User: How does a small protein grip a surface where greasy side chains lie among charged ones? It has to cover the former without stranding the latter away from water. My target is a four helix bundle protein from the Microgenomates group, possibly a single domain of it, and the binder is an 85-residue minibinder.

Target: MVYKNTEFREKMQKRTKDFSLNLIEVLSRFPKTIPNEILIKQTIRSGTSIGANYREACEAESGKDFVHKIRICKKESKETLYWLELLIEINPNFTNELTELLREAKEFVKIFSSISTKFNS

Starting binder: DFDLLLVIEFMVDPFFSPFPEEEKDELFAEVAKNFDPDDEDDRFLLKLLKKAKELVKKGMSQKDVMKILEKEVREYERERERRRQ

The two are predicted to dock like this:
Amino acid sequence: MVYKNTEFREKMQKRTKDFSLNLIEVLSRFPKTIPNEILIKQTIRSGTSIGANYREACEAESGKDFVHKIRICKKESKETLYWLELLIEINPNFTNELTELLREAKEFVKIFSSISTKFNS
Amino acid sequence: DFDLLLVIEFMVDPFFSPFPEEEKDELFAEVAKNFDPDDEDDRFLLKLLKKAKELVKKGMSQKDVMKILEKEVREYERERERRRQ
Repeated sequence: MVYKNTEFREKMQKRTKDFSLNLIEVLSRFPKTIPNEILIKQTIRSGTSIGANYREACEAESGKDFVHKIRICKKESKETLYWLELLIEINPNFTNELTELLREAKEFVKIFSSISTKFNS
Repeated sequence: DFDLLLVIEFMVDPFFSPFPEEEKDELFAEVAKNFDPDDEDDRFLLKLLKKAKELVKKGMSQKDVMKILEKEVREYERERERRRQ
């Protein structure tokens, strides 16, 4: 890498890492039913990928590469949002714990959409 | 309403990367494609992004650029709130 991470990039890297750690911690408390085991695996994979791909975007060698990696962050954020919505539906007792994770996933969708196609569904 | 300051900070950040000026121009064009000209907030964000690009060309630091943009975002948010109430 030719330059150091900006102060903003360090904050976003931390924020996405904190989300990943919160996600793992909260979902570890869930009952180990077959649907939960499946959904938790999906959620952890997509949720932790947000920060991993953001770190890749920070190492981008061109503007096009940067935008491409941000699109992946958006995709993973949207996927994580969907899995969290399913988990809320089948685990209503955990709604409070999932609400903050859901809010953060929605915020990631909004911010990553600002650089990638904002009006595509 | 989502945090416009966070959005503009995110959008402006890659312009401080060591990309050649031509690639920064291409990046601006790519980011600008995401704006809906019928959306008030998008028009404001595009205006700010254009301003940020000019300030970066003048050699202003990221910190100083963001101080300027933060003032404009706060002013815009107060004015927008007034119009919607």

Model: All structures and binding effects here come from computer prediction, not from experiment. In the starting model, the binder's first two helices and the loop between them lie against target residues including Phe8, Arg9, Phe66, Ile111 and Ile115. Each variant is compared with the baseline, the best design so far.

User: What happens with E9L and N34M together?

Model: Binder Glu9 rests on target Phe8, while binder Asn34 hydrogen-bonds to the target backbone at Ile115, Thr117 and Lys118. The variant comes out far behind in the prediction, with no reliable placement on the target. Methionine cannot replace those hydrogen bonds, a plausible cost, though E9L may also contribute.

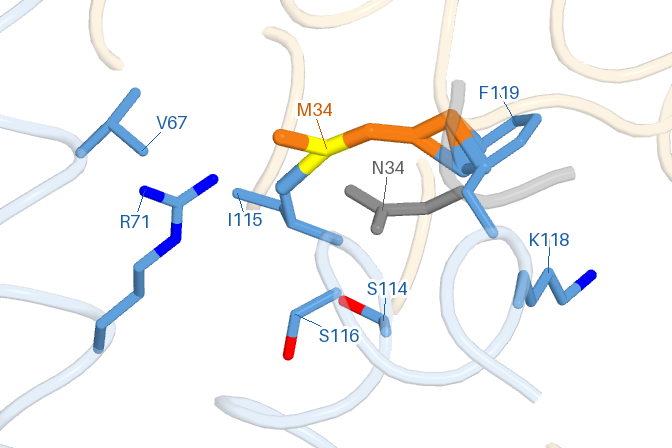
N34M is shown near target Ile115, Ser116 and Lys118, with the old side chain gray, the new one orange and target residues blue. Throughout, dashed lines are the polar contacts of just the one model drawn; the discussion ignores those that don't recur across predictions.

User: What about D13N?

Model: Binder Asp13 forms a salt bridge with target Arg9, hydrogen-bonds to Thr6 and touches Phe8. Predicted binding is much weaker, and the model finds no convincing pose. Asparagine keeps the shape but drops the charge, which suggests that the salt bridge matters.

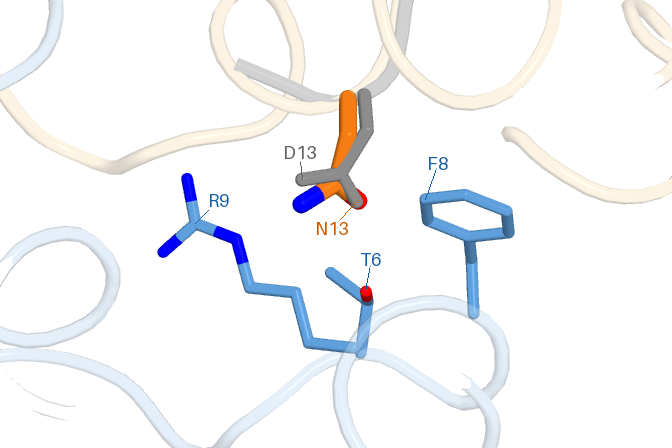
D13N is laid onto the earlier design's pose, beside target Thr6, Phe8 and Arg9.

User: And D36A?

Model: Binder Asp36 sits in a loop without lasting target contact. The variant scores about level with the baseline and is not kept. Alanine makes no steady contact either, so this charge seems dispensable.

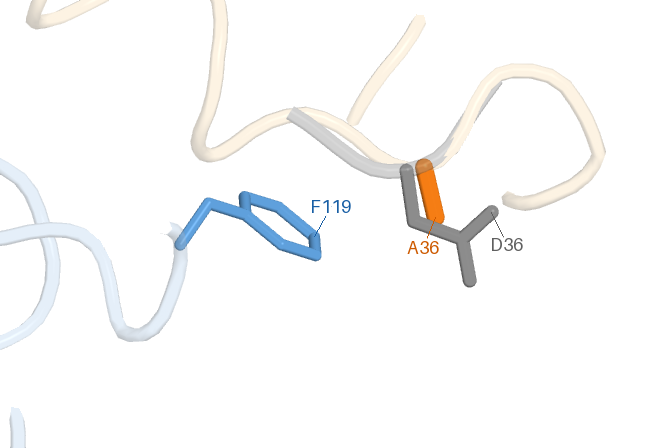
D36A is shown with target Phe119.

User: How do F10L and F19Q fare?

Model: Binder Phe10, in the first helix, nestles among target Phe8, Ile70, Ile111, Phe112 and Ile115. Binder Phe19, in the following loop, covers the target from Ala60 to Gly63. The pair scores far below the baseline, without a dependable pose. Losing both rings probably uncovers a lot of surface, but their shares cannot be separated.

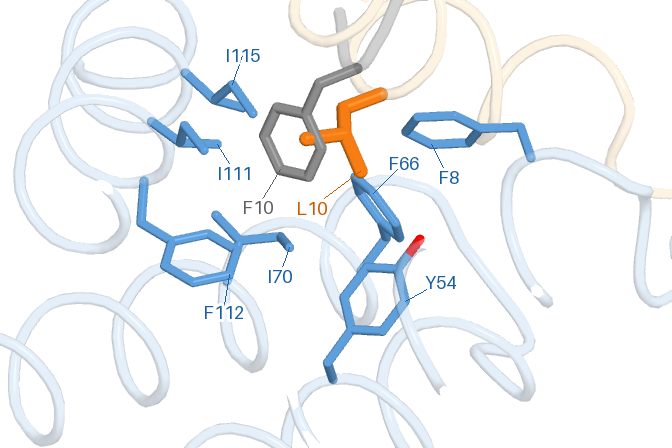
F10L is shown among target Phe8, Ile70, Ile111, Phe112 and Ile115.

User: What does D3N do?

Model: Binder Asp3, near the chain's start, has no stable target contact. The variant comes out behind in the prediction. Asn3 finds no partner either. Elsewhere, some contacts form, while binder Met11 leaves target Ser114 and binder Asn34 loses its bond to target Ile115. These shifts offer no clear explanation.

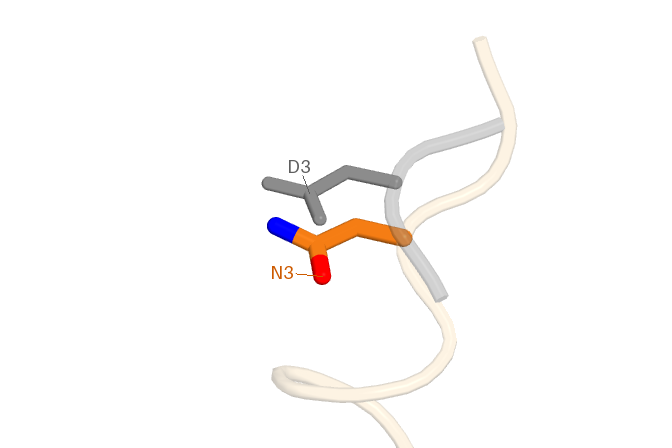
D3N is shown with no target residue close enough to draw.

User: Suppose we combine P18K and L27F?

Model: Binder Pro18, in the loop, touches target Tyr3, and binder Leu27, in the second helix, meets target Gly63. Predicted binding is far weaker, with no trustworthy arrangement of the complex. Lysine might loosen the loop, or phenylalanine might crowd the interface.

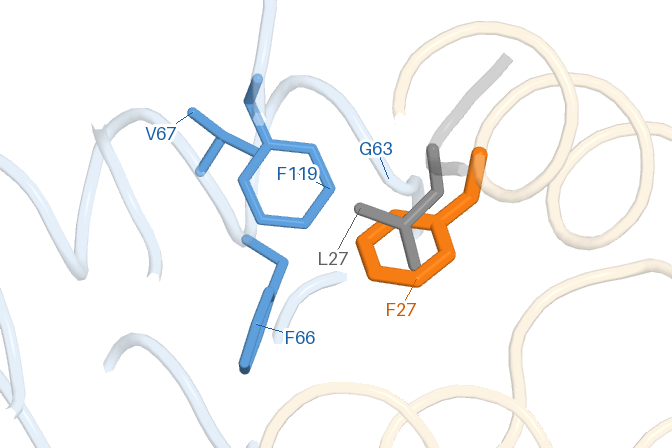
L27F is shown near target Gly63, Phe66 and Val67.

User: And V7A with P18V?

Model: Binder Val7 only grazes target Ser114, and binder Pro18 leans on target Tyr3. The prediction is essentially unchanged, so the baseline stays. Neither new residue holds a target contact, and binder Glu23 gains a hydrogen bond to the backbone of target Gly63 as bonds elsewhere lapse. Proline itself appears not to be required.

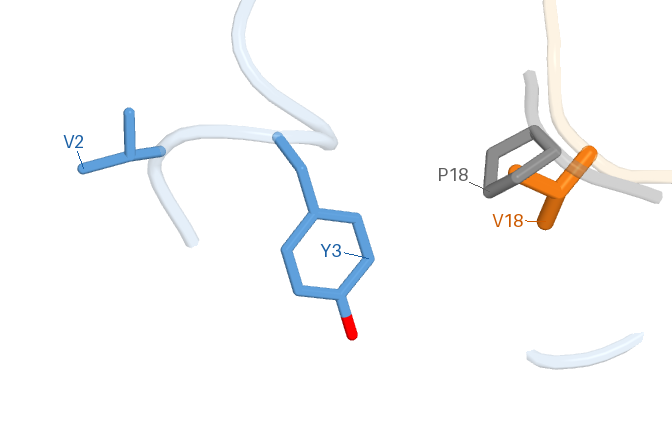
P18V is shown beside target Val2 and Tyr3.

User: What comes of E23H?

Model: Binder Glu23, in the second helix, lies against target Ser62. The variant scores much the same as the baseline and is not adopted. Histidine keeps the contact, suggesting that it needs no negative charge.

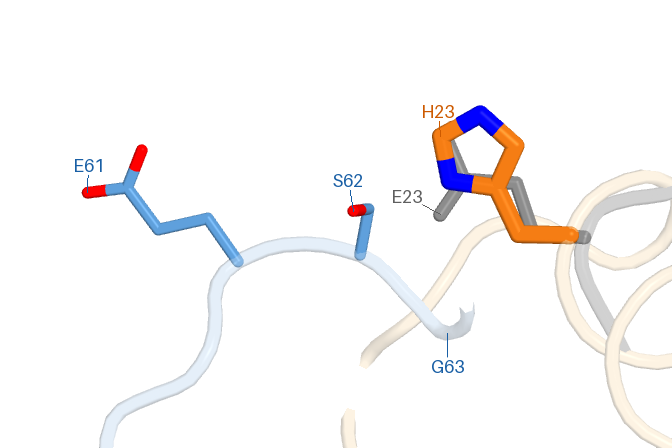
E23H is shown beside target Glu61, Ser62 and Gly63.

User: What about F19L alone?

Model: Binder Phe19 spreads its ring over target Ala60, Glu61, Ser62 and Gly63. This variant falls far behind in the prediction, and its placement is uncertain. Leucine is greasy too, so the likely loss is the broad, flat face, which suits a stretch where small side chains leave the backbone accessible.

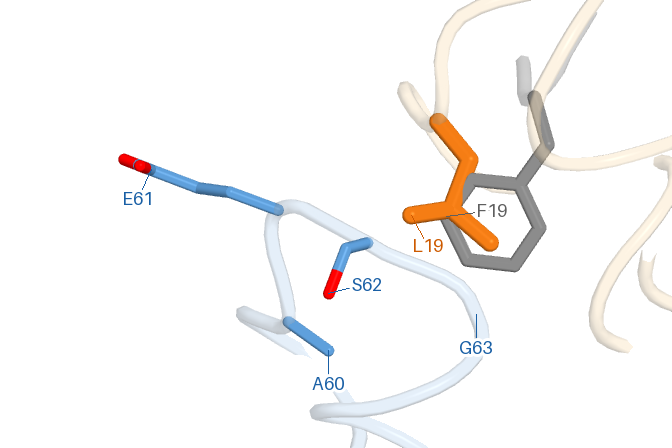
F19L is shown against target Ala60, Glu61, Ser62 and Gly63.

User: How about E9F with N34D?

Model: Binder Glu9 touches target Phe8, and binder Asn34 bonds to the target backbone around Ile115 to Lys118. The variant scores far below the baseline and yields no credible pose. Aspartate cannot donate hydrogen bonds as asparagine does. But both variants that change Asn34 also replace Glu9, so either position could be responsible.

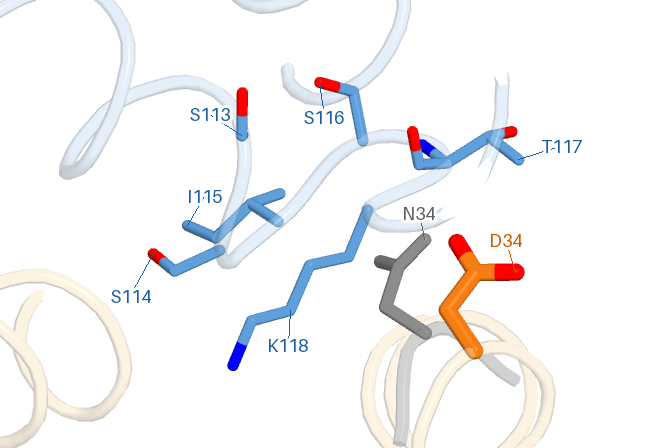
N34D is laid onto the earlier design's pose, beside target Ser113 through Lys118.

User: And F19H with E30W?

Model: Binder Phe19 covers target Ala60 to Gly63, and binder Glu30 touches target Val67. Predicted binding is much weaker, and the binder has no well-defined position. Histidine's smaller, more polar ring may cover that stretch poorly, though the bulky tryptophan could also be at fault.

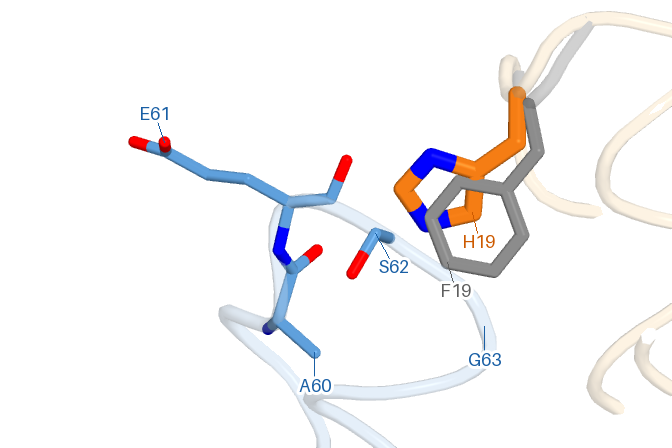
F19H is laid onto the earlier design's pose, beside target Ala60 through Gly63.

User: What happens with E23L?

Model: Binder Glu23 sits against target Ser62. The variant scores below the baseline. Leucine retains that contact, but binder Ser17 loses its hydrogen bond to target Arg9, and binder Phe19 slips off target Glu61. Since histidine is tolerated, this spot may prefer a polar side chain.

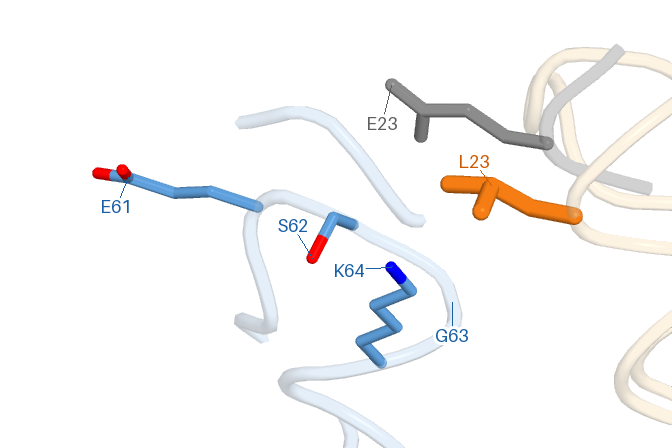
E23L is shown near target Glu61, Ser62, Gly63 and Lys64.

User: What does L6S do?

Model: Binder Leu6, in the first helix, makes hydrophobic contact with target Phe8 and Ile111. The variant comes out ahead in the prediction and becomes the baseline. Ser6 hydrogen-bonds to target Arg15, binder Asp3's backbone bonds to target Glu107, and binder Phe10 reaches target Tyr54. A small hydroxyl probably satisfies the arginine at the greasy patch's edge while letting the helix settle.

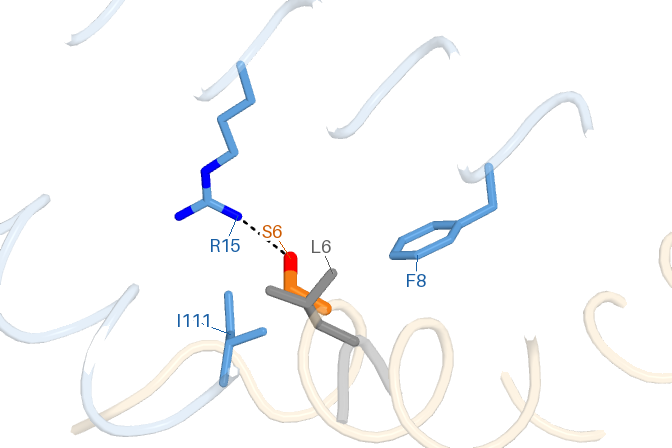
L6S is shown with target Phe8, Arg15 and Ile111.

User: From there, what about S6N and D36E?

Model: Binder Ser6 bonds to target Arg15, while binder Asp36 just brushes target Lys118. Predicted binding is far weaker. Asn6 only skims target Phe8 and Arg15, Glu36 has no steady partner, and the new contacts with target Glu107 and Tyr54 vanish. As position 36 tolerated alanine earlier, asparagine's fit is the likelier problem, though it is not isolated.

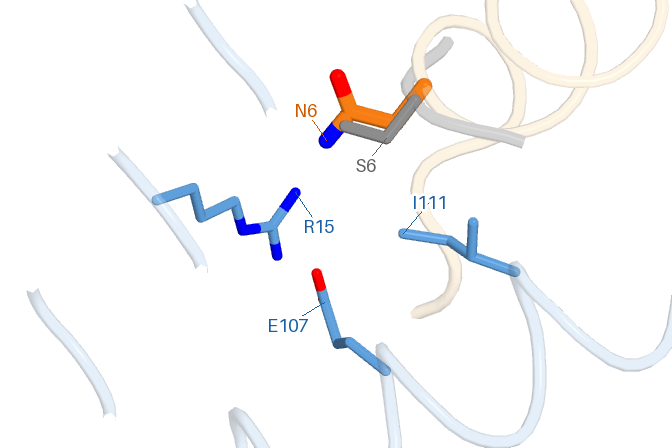
S6N is shown with target Arg15, Glu107 and Ile111.

User: And P14L with E30D?

Model: Binder Pro14 fits against target Phe66 and Ile115, and binder Glu30 now lightly touches target Thr117. The pair scores far below the baseline. Leu14 keeps proline's partners and Asp30 bonds to the backbone of target Thr117, but binder Phe10 loses target Tyr54, and binder Asp3 sits near the like-charged target Glu107. The substitutions may shift the binder unfavorably.

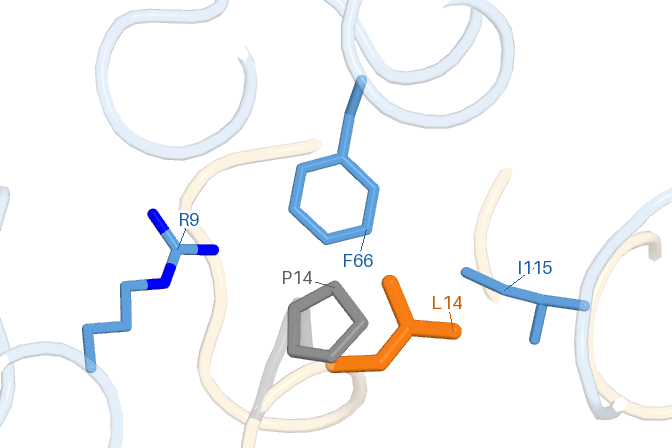
P14L is shown with target Arg9, Phe66 and Ile115.

User: How do M11I and V31T fare?

Model: Binder Met11 contacts target Ser114, and binder Val31 contacts target Ile115. Predicted binding is stronger, and both substitutions join L6S in the baseline. Ile11 meets both target residues, while Thr31 stays only loosely in touch. Binder Asp3 also gains a salt bridge with target Arg15. Branched isoleucine may take over covering Ile115, but neither substitution can be credited alone.

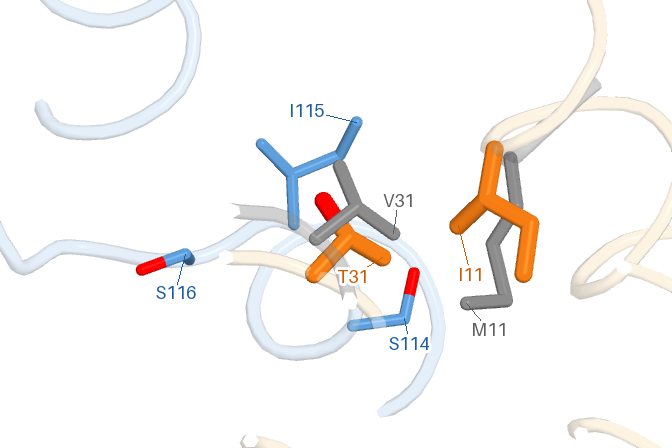
M11I and V31T are shown beside target Ser114, Ile115 and Ser116.

User: What about P14A and K63D?

Model: Binder Pro14 rests on target Phe66, whereas binder Lys63, in the fourth helix, has no regular target contact. The variant comes out behind in the prediction. Ala14 still meets Phe66 and Asp63 stays unengaged, but binder Asp13 trades its hydrogen bond from target Tyr3 to Thr6. Proline may help position its neighbor, although the charge reversal could matter too.

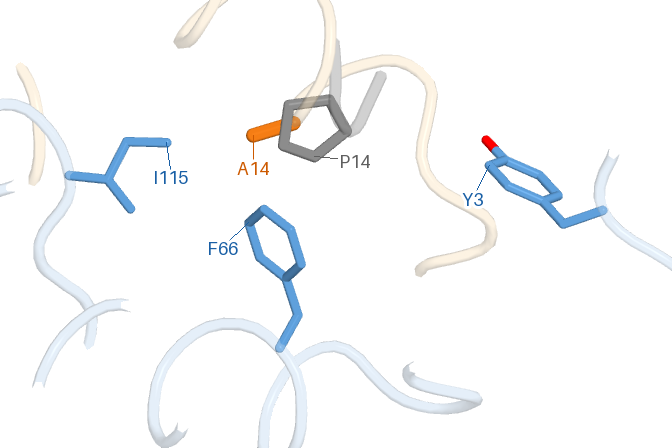
P14A is shown with target Tyr3, Phe66 and Ile115.

User: And F19M?

Model: Binder Phe19 now touches target Phe66 as well as Ala60 to Gly63. The variant scores below the baseline. Methionine keeps only Gly63, and binder Asp13 loses target Tyr3. As with leucine, a side chain without the ring seems to cover too little.

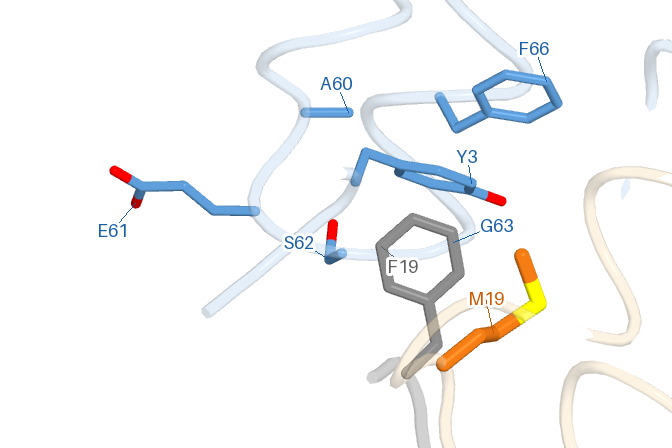
F19M is shown with target Tyr3, Ala60 through Gly63, and Phe66.

User: Which design is best overall, and what does this target want?

Model: The design carrying L6S, M11I and V31T scores far above the start, with a confidently predicted interface.

Final binder: DFDLLSVIEFIVDPFFSPFPEEEKDELFAETAKNFDPDDEDDRFLLKLLKKAKELVKKGMSQKDVMKILEKEVREYERERERRRQ

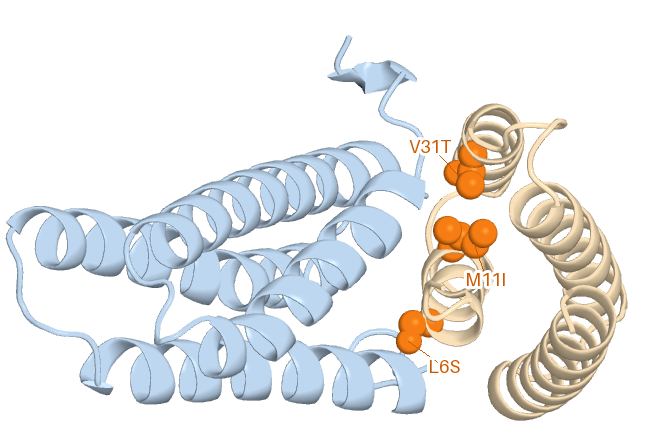
The final complex is shown with the target pale blue, the binder pale orange and the side chains that differ from the start as orange spheres.

The predictions favor a hydrophobic center with well-matched polar edges. Binder Phe10 fills the patch around target Phe8, Ile111 and Ile115, though it is never changed alone. The clearest preferences are phenylalanine at binder position 19 over target Ala60 to Gly63, a negative charge at 13 facing target Arg9, and a small hydroxyl at 6 for target Arg15. They also favor keeping binder Asp3, which ends up paired with that arginine, and a polar residue at 23.

Evidence from paired substitutions supports binder Ile11 with Thr31 near target Ile115, and retaining binder Pro14, Glu9 and Asn34, whose final partners are target Phe66, Lys11 and the backbone of Ser113 and Ser114, respectively. Binder positions 7, 18 and 36 appear more forgiving.

The predictions argue against neutralizing binder Asp3 or Asp13, giving up the ring at 19, or assuming that greasier is better: at positions 6 and 23, a polar residue scores above leucine.